# Recognizing a Phosphoribosyltransferase Domain with a Two-Helix Minibinder

The target is a bacterial phosphoribosyltransferase domain-containing protein; the sequence used here may be one domain of it. Enzymes of this family typically handle phosphoribosyl groups in nucleotide metabolism. All structures and binding outcomes below are computed, not measured.

Target sequence: MKYYSYDSFKTDTNRLLLEIKEFEPEALVGIARGGLTLSHAVVEGLNVRNIQTLSTQLYDKTQKREALCIKGFCEFENIQRVLVIDDIADSGDTLKAIIKMLRTKHPKVEFKTATLFYKKTSVYKPDFWINEADDWIDFFWERDFKSN

The target's site mixes greasy and charged ground. Helices supply Y6, F9 and K10, then L36, T37 and H40, then F140, W141 and F145. Strand residues I51, T53 and Q57 lie alongside, and R33 adds a positive charge from a loop.

The binder has 73 residues. In the modelled complex, its helix 1 sets F14, M15 and V18 against the target's helices, while helix 2 contributes F50, E57, L65 and R68. This starting design is the first "current lead", the design each variant is built from and compared with.

Starting binder: NQEEREEEIEPLRFMINVLERRQADVQMMIDEFFEENPDAGDDDEEELDFLYYLGDEVQDQLEELRARLAAAQ

The two are predicted to dock like this:
């Protein structure tokens, strides 16, 4: 397990912003919960006002394996470029499903994806990423603020 | 020392801002749900129950972080 500190996050986010700026996104979609921290920082770094959130429900009480529910409303009127943001592309299933849904509903919009971490085993490769993940990542926003 | 205290405070403030945006987003999702389903009752809607759960979770996290921020200042 590898701790991912706030200081590392600041450094990596600044590097990621340099890569994203050539795409010039007009709106952001943060994938809750893990992607919200990064998407907030990207909003501030790019000064993009249009940020939207999608939530996924991966496990319910029945533990359905293929039941990925995507919750939230995305509107892209007069928007051509959208950046979808998550913390890590681990299996890649979440990003793959979200991108497929967004492209189907908004066929004239160009979507790209950004993460902090990427596993080579992921079924979906983000367009922008900073670190290759080789183990469990213990993000500061999950570890440092728990009520224990 | 003062620099060590600021190093504790900065991530707290950052994460509070993240969660405040999240709280506003969840409230907007609830509002949009009722605009699209004006006859919806609380008892019948799995999506609405999930949105309320998300809102409660964010509020609990905000209360914890705000308390830590106050204690660190």
């Amino acid at each position: 397990m590898k701790y991912y500190s706030y200081d590392s996050f600041k450094t990596d986010t600044n590097r990621l912003l340099l890569e994203i700026k050539e795409f010039e996104p007009e709106a952001l979609v943060g994938i809750a919960r893990g992607g919200l921290t990064l998407s907030h920082a990207v909003v501030e770094g790019l000064n993009v006002r249009n940020i939207q959130t999608l939530s996924t429900q991966l496990y319910d009480k029945t533990q359905k394996r293929e039941a990925l529910c995507i919750k939230g409303f995305c509107e892209f009127e007069n928007i051509q470029r959208v950046l979808v943001i998550d913390d890590i592309a681990d299996s890649g299933d979440t990003l793959k499903a979200i991108i497929k849904m967004l492209r189907t509903k908004h066929p004239k919009v160009e979507f790209k994806t950004a993460t902090l971490f990427y596993k080579k085993t992921s079924v979906y490769k983000p367009d922008f990423w900073i670190n290759e993940a080789d183990d469990w990542i213990d993000f500061f926003w999950e570890r440092d603020f728990k009520s224990n | 020392n003062q620099e060590e205290r600021e190093e504790e405070i900065e991530p707290l403030r950052f994460m509070i801002n993240v969660l405040e945006r999240r709280q506003a987003d969840v409230q907007m999702m609830i509002d949009e749900f009722f605009e699209e389903n004006p006859d919806a009752g609380d008892d019948d809607e799995e999506e609405l129950d999930f949105l309320y759960y998300l809102g409660d979770e964010v509020q609990d996290q905000l209360e914890e972080l705000r308390a830590r921020l106050a204690a660190a200042q």

## E10Q, P11D and E64D

On helix 1, binder E10 hydrogen-bonds to target Y6 and forms a salt bridge with K10, while P11 packs against Y6. E64, on helix 2, only grazes F145. With these mutations applied, binding to the target is presumably much reduced, and the lead stands. The variant has no reliable modelled pose, so its new contacts are unknown. One likely factor is that Q10 lacks the negative charge that pairs with K10.

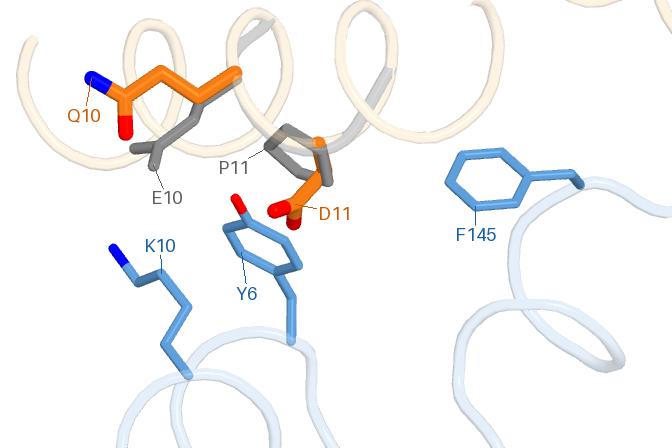
Binder mutations E10Q and P11D laid onto the earlier pose, near target Y6, K10 and F145; old side chains are gray, new ones orange and target residues blue. Here and below, any dashes link polar atoms that lie close in one sampled model; the text follows the consensus of the predictions, so the two can differ.

## E47R, L65V and R68N

All three positions are on helix 2. Binder E47 has no lasting contact, L65 packs on target F145, and R68 packs there too while hydrogen-bonding to the backbone of D144 and K146. All told, this variant is predicted to bind the target more weakly, so the lead is unchanged. Its pose is too uncertain to read contacts from. N68 is shorter than arginine and may not reach the same backbone groups, though the trial does not isolate it.

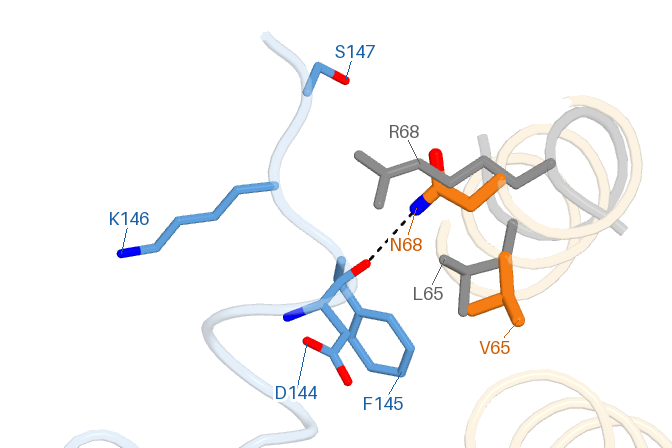
Binder mutations L65V and R68N near target D144, F145, K146 and S147.

## P11A, M29K and E36D

These mutations sit along helix 1. Binder P11 packs on target Y6, M29 brushes T53, and E36 touches nothing consistently. Adding the three together should make binding far weaker, by prediction, and the lead is kept. No trustworthy pose shows what replaces the old contacts. A11 is smaller than proline and probably offers Y6 less surface.

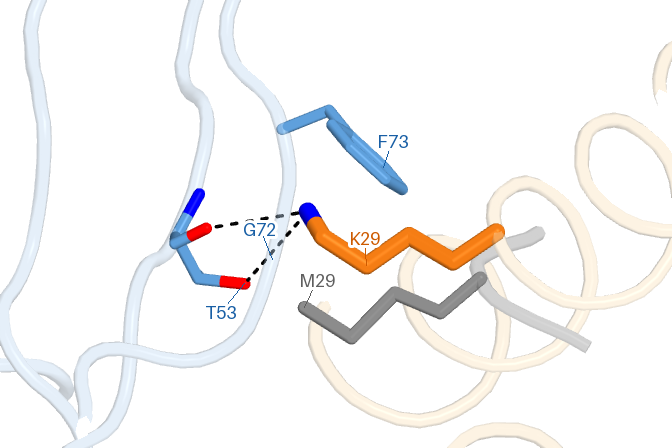
Binder mutation M29K near target T53, G72 and F73.

## R22E and Q61D

Binder R22, on helix 1, packs on target L36; Q61, on helix 2, has no steady partner. Binding was evaluated computationally for this pair, which helped predicted binding, and the variant becomes the current lead. E22 now packs on R33 and L36, and both E22 and D61 form salt bridges with R33. Elsewhere, E47 pairs with K71, M15 reaches T37 and D25 packs on T53. The likely reason is charge: acidic side chains suit the positive R33.

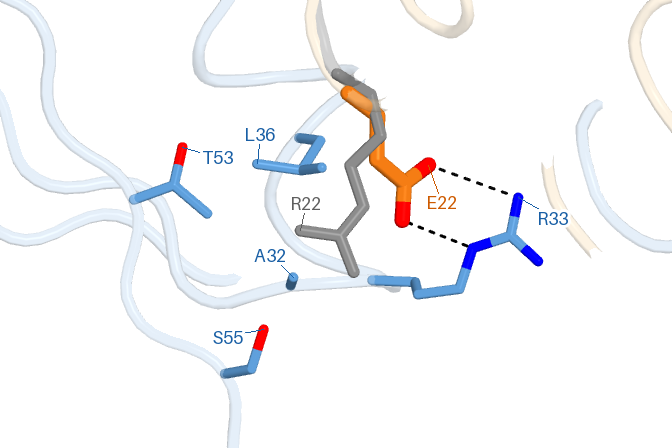
Binder mutation R22E near target A32, R33, L36, T53 and S55.

## L12A and L19F

Both residues are on helix 1 of the binder. In the current lead, L12 has no lasting contact and L19 merely skims target R33. With L12A and L19F applied, binding is presumably reduced by a large margin, and neither mutation is carried forward. The variant's pose cannot be relied on, and the lead's sparse contacts here do not explain so large a loss.

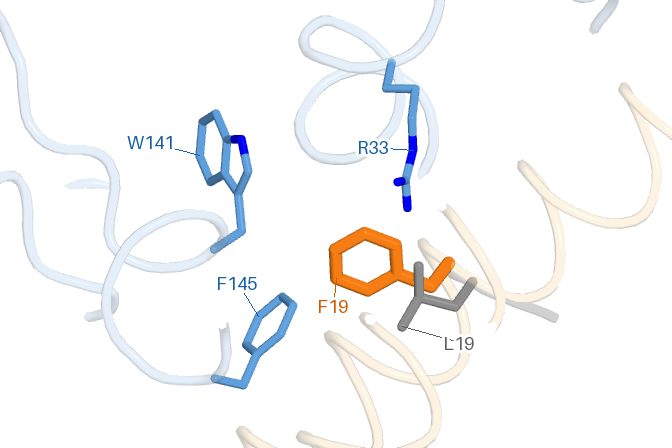
Binder mutation L19F laid onto the earlier pose, near target R33, W141 and F145.

## E22K, E57D and L65A

Binder E22 and E57 both form salt bridges with target R33, and E22 also packs on L36. L65 packs on F145. All told, this variant is predicted to bind the target far more weakly, so the lead remains. The new contacts cannot be read with confidence. K22 would put a positive charge near the positive R33, a plausible source of repulsion.

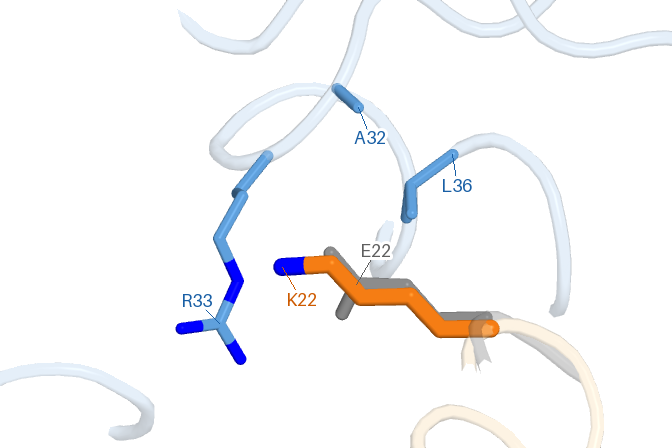
Binder mutation E22K laid onto the earlier pose, near target A32, R33 and L36.

## E47N, F50M and R68F

On helix 2, binder E47 forms a salt bridge with target K71, F50 packs on Q57 and K71, and R68 hydrogen-bonds to the backbone of D144. Adding these mutations should make binding much weaker, the model suggests, and the lead holds. Again the modelled pose is unreliable. F68 has no side-chain group able to hydrogen-bond to the D144 backbone, which may contribute.

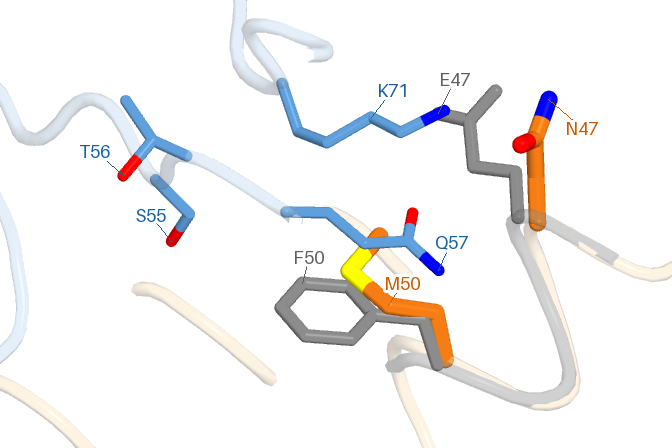
Binder mutations E47N and F50M laid onto the earlier pose, near target S55, T56, Q57 and K71.

## M15V, E57T and R68N

Binder M15, on helix 1, packs among target T37, F140, W141 and F145. On helix 2, E57 pairs with R33 and R68 bonds to the D144 backbone. Binding was evaluated computationally for the trio, which badly hurt predicted binding; the lead is retained. No dependable pose is available. T57 has no charge to pair with R33, one probable cost among several.

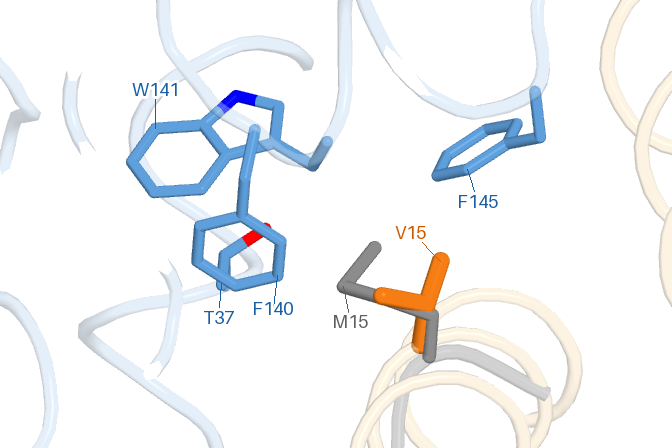
Binder mutation M15V laid onto the earlier pose, near target T37, F140, W141 and F145.

## P11A, E47V and L65A

Binder P11 packs on target Y6, E47 forms its salt bridge with K71, and L65 packs on F145. With all three mutations applied, binding is presumably far lower, leaving the lead in place. The new interface is not modelled confidently. V47 can neither pair with K71's charge nor hydrogen-bond to it, which probably matters, but the three effects cannot be separated.

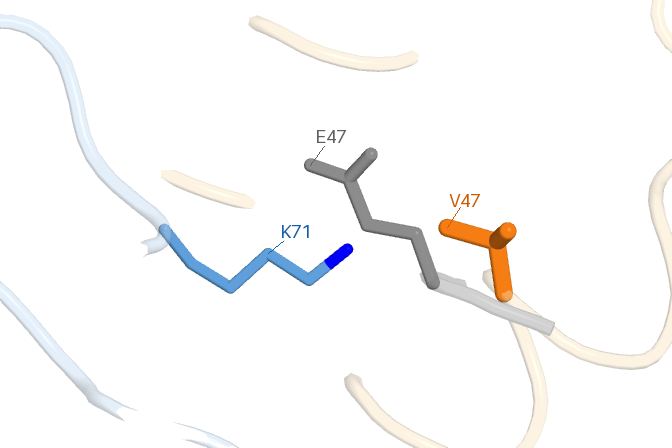
Binder mutation E47V laid onto the earlier pose, near target K71.

## E7K, L19F and L51F

Binder E7 and L51 have no steady target contacts, and L19 only skims target R33. All told, this variant is predicted to bind the target more strongly, and it becomes the current lead. K7 still touches nothing consistently and F19 still only skims R33, but F51, on helix 2, now packs on K71. That larger aromatic surface may help, although the gain belongs to the set.

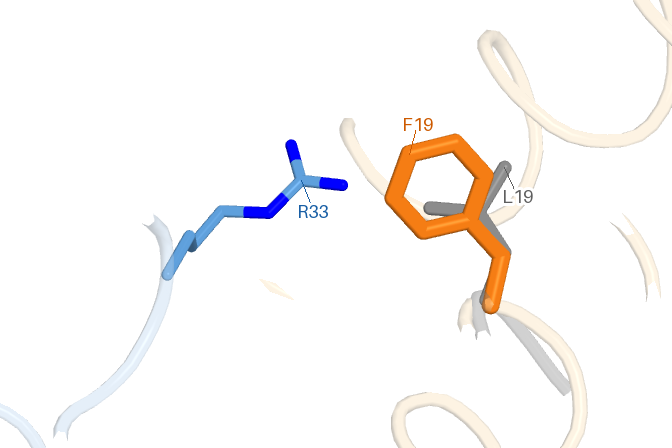
Binder mutation L19F near target R33.

## R21F, E32Q and L65A

Binder R21 packs on target I51, E32 grazes F73, and L65 packs on F145. Adding these mutations should make binding tighter, according to the prediction, and all three enter the current lead. F21 packs on L36 and I51, Q32 packs on F73, and A65 keeps its contact with F145. F19 and E64 also come to pack on F145, while M29 loses T53 and R68 loses its packing on F145. Nonpolar F21 probably suits its greasy neighbors better than arginine.

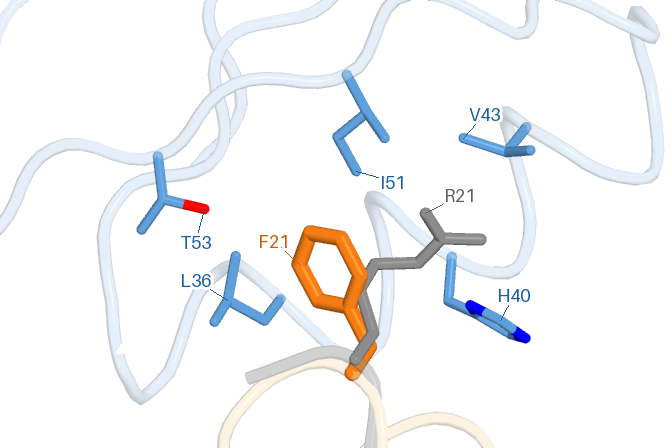
Binder mutation R21F near target L36, H40, V43, I51 and T53.

## F19N, F51Y and R68K

Binder F19 packs on target F145, F51 packs on K71, and R68 hydrogen-bonds to the D144 backbone. Binding was evaluated computationally for this combination, which severely hurt predicted binding, so the lead stays. N19 hydrogen-bonds to R33 but leaves F145, and Y51 makes only light contact with K71 and G72. K68 keeps the D144 bond and adds packing on F145. M29 loses G72, and D61 loses its salt bridge with K146. Small, polar N19 is probably a poorer match for F145's ring.

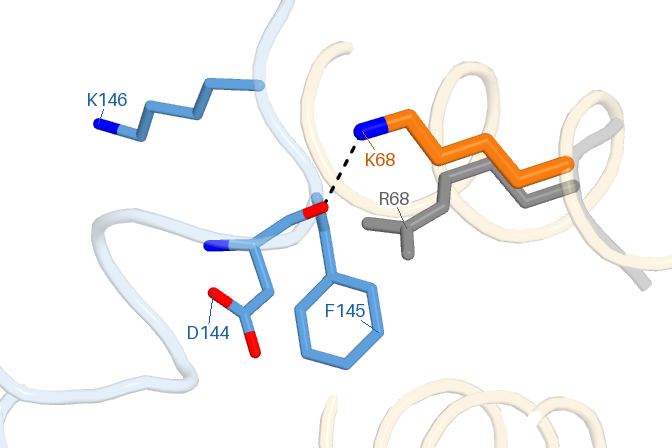
Binder mutation R68K near target D144, F145 and K146.

## F50H, A65T and R68Y

Binder F50 packs on target S55, Q57 and K71; A65 packs on F145; R68 bonds to the D144 backbone. With these mutations applied, binding is presumably maintained at about the same level, and the lead is not replaced. H50 hydrogen-bonds to S55 and still packs on Q57 and K71. T65 stays on F145, and Y68 packs there while bonding to the K146 backbone. F21 gains T53 but loses L36, and F19 loses F145. Gains and losses may roughly cancel.

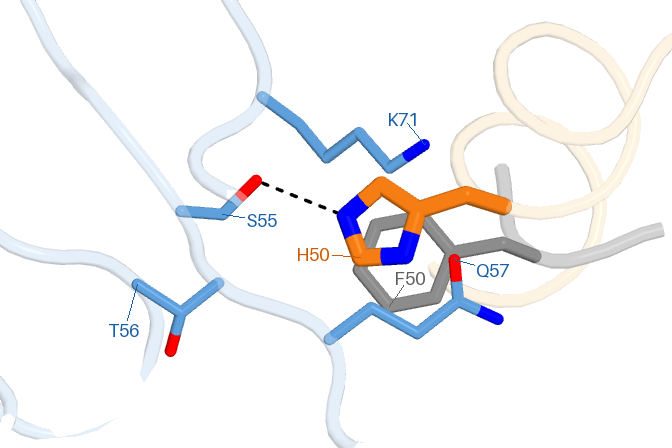
Binder mutation F50H near target S55, T56, Q57 and K71.

## D25Q, E36H and E47T

Binder D25 packs on target T53, E36 has no steady contact, and E47 now only grazes K71. All told, this variant is predicted to bind the target more strongly and becomes the current lead. Q25 packs on T53 and hydrogen-bonds to it, H36 packs on F73, and T47 hydrogen-bonds to K71. F14 exchanges A41 for F140, M29 exchanges G72 for T53, F21 gains S39, and V18 loses L36. The added polar pairings plausibly help.

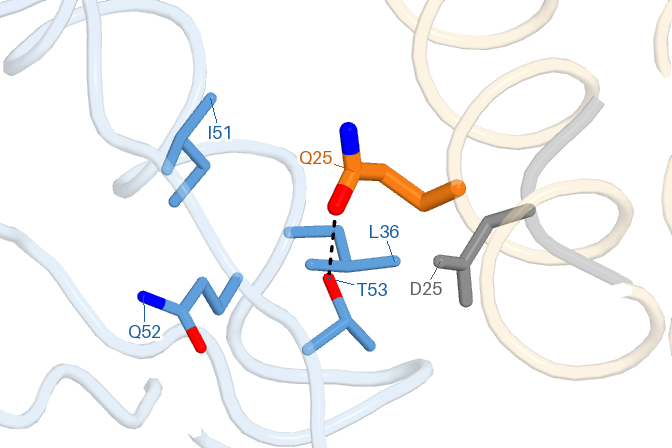
Binder mutation D25Q near target L36, I51, Q52 and T53.

## L12A, D60A and E63A

Binder L12 packs on target F145, while D60 and E63 have no steady contacts. Adding these mutations should make binding no different, as far as the model can tell, and the lead is kept. A12 still packs on F145, A60 barely meets S147, and A63 remains without a partner. D61 loses its salt bridge with K146. The preserved F145 contact may explain why so little changes.

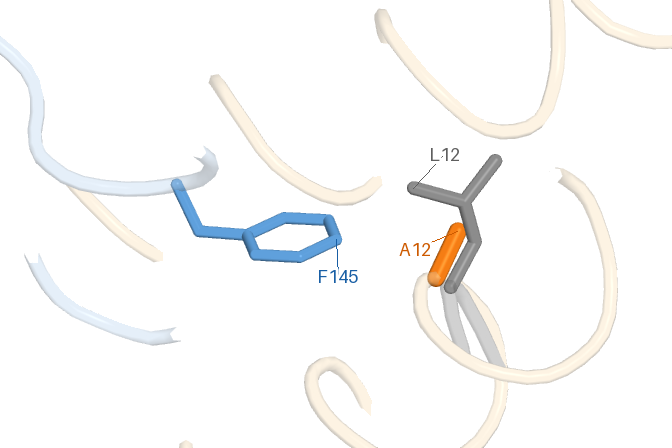
Binder mutation L12A near target F145.

## F21R, E22R and D61Q

Binder F21 packs on target L36, S39, H40 and I51. E22 forms a salt bridge with R33 and packs on L36, and D61 pairs with both R33 and K146. Binding was evaluated computationally for this trio, which greatly hurt predicted binding; the lead stands. R21 bonds to H40 and pairs with E44 but loses L36, S39 and I51. R22 keeps only L36, and Q61 makes only slight contacts. V58 loses R33 and E64 loses F145. Losing both acidic partners of R33 is a likely cause.

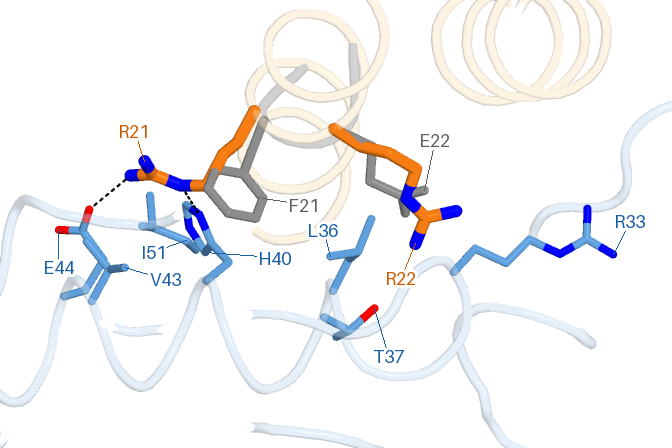
Binder mutations F21R and E22R near target R33, L36, T37, H40, V43, E44 and I51.

## E10M, F21I and F51W

Binder E10 bonds to target Y6 and pairs with K10, F21 packs on L36, S39, H40 and I51, and F51 packs on K71. With these mutations applied, binding is presumably reduced, and the lead is unchanged. M10 barely meets Y6, I21 keeps only H40, and W51 packs on K71 and G72. F14 exchanges F140 for A41, M15 gains T37, N17 gains H40, M29 loses T53, and T47 loses its bond to K71. Uncharged M10 cannot pair with K10, one probable cost.

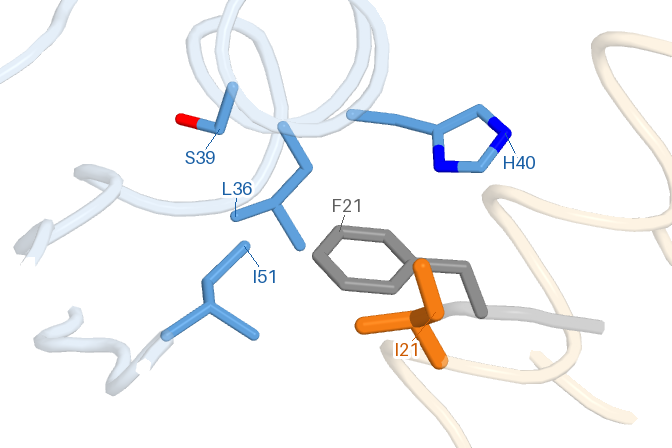
Binder mutation F21I near target L36, S39, H40 and I51.

## The best design and what the target wants

The best design is the D25Q, E36H and E47T variant, which also carries R22E, Q61D, E7K, L19F, L51F, R21F, E32Q and L65A. It is predicted to bind far more strongly than the starting design.

Final binder: NQEEREKEIEPLRFMINVFEFEQAQVQMMIDQFFEHNPDAGDDDEETLDFFYYLGDEVQDDLEEARARLAAAQ

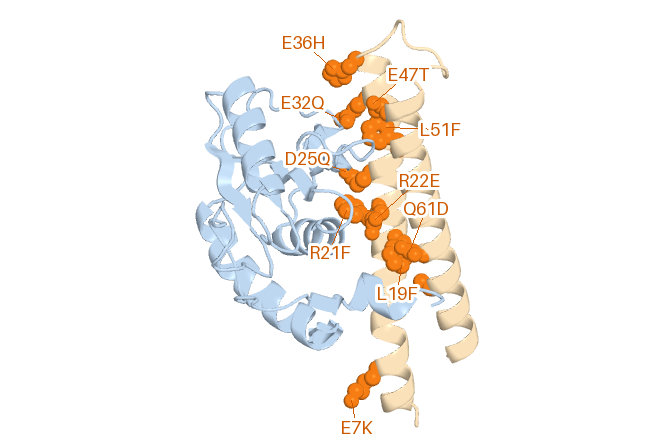
The whole complex, with the target pale blue, the binder pale orange, and side chains that differ from the start shown as orange spheres.

The predictions favor a binder that matches charge around the target's R33. Acidic residues at binder positions 22, 57 and 61 do this, and both variants that place a positive charge at 22 fare far worse, albeit alongside other mutations. E10 plays a similar role for K10; neither neutral replacement is favored.

Along the greasy face, the predictions favor F14, M15 and V18 in the helix 1 core, with a large aromatic at 21 against L36, H40 and I51. Arginine and isoleucine there both appear in weaker variants. P11 is best left against Y6.

At the edges, polar side chains that can hydrogen-bond look useful: Q25 for T53 and T47 for K71. An aromatic at 50 or 51 can cover K71, though tyrosine and tryptophan at 51 come only in weaker sets. Position 68 should keep reaching the backbone near D144 and K146, yet K68 shows that keeping one such bond is not enough.

Some positions depend on context. A65 appears in both weaker and stronger variants, as does F19, and L12A accompanies both a large loss and no change. Because most mutations were tested in groups, these lessons are guides to what the predictions favor, not proof of what each residue does alone.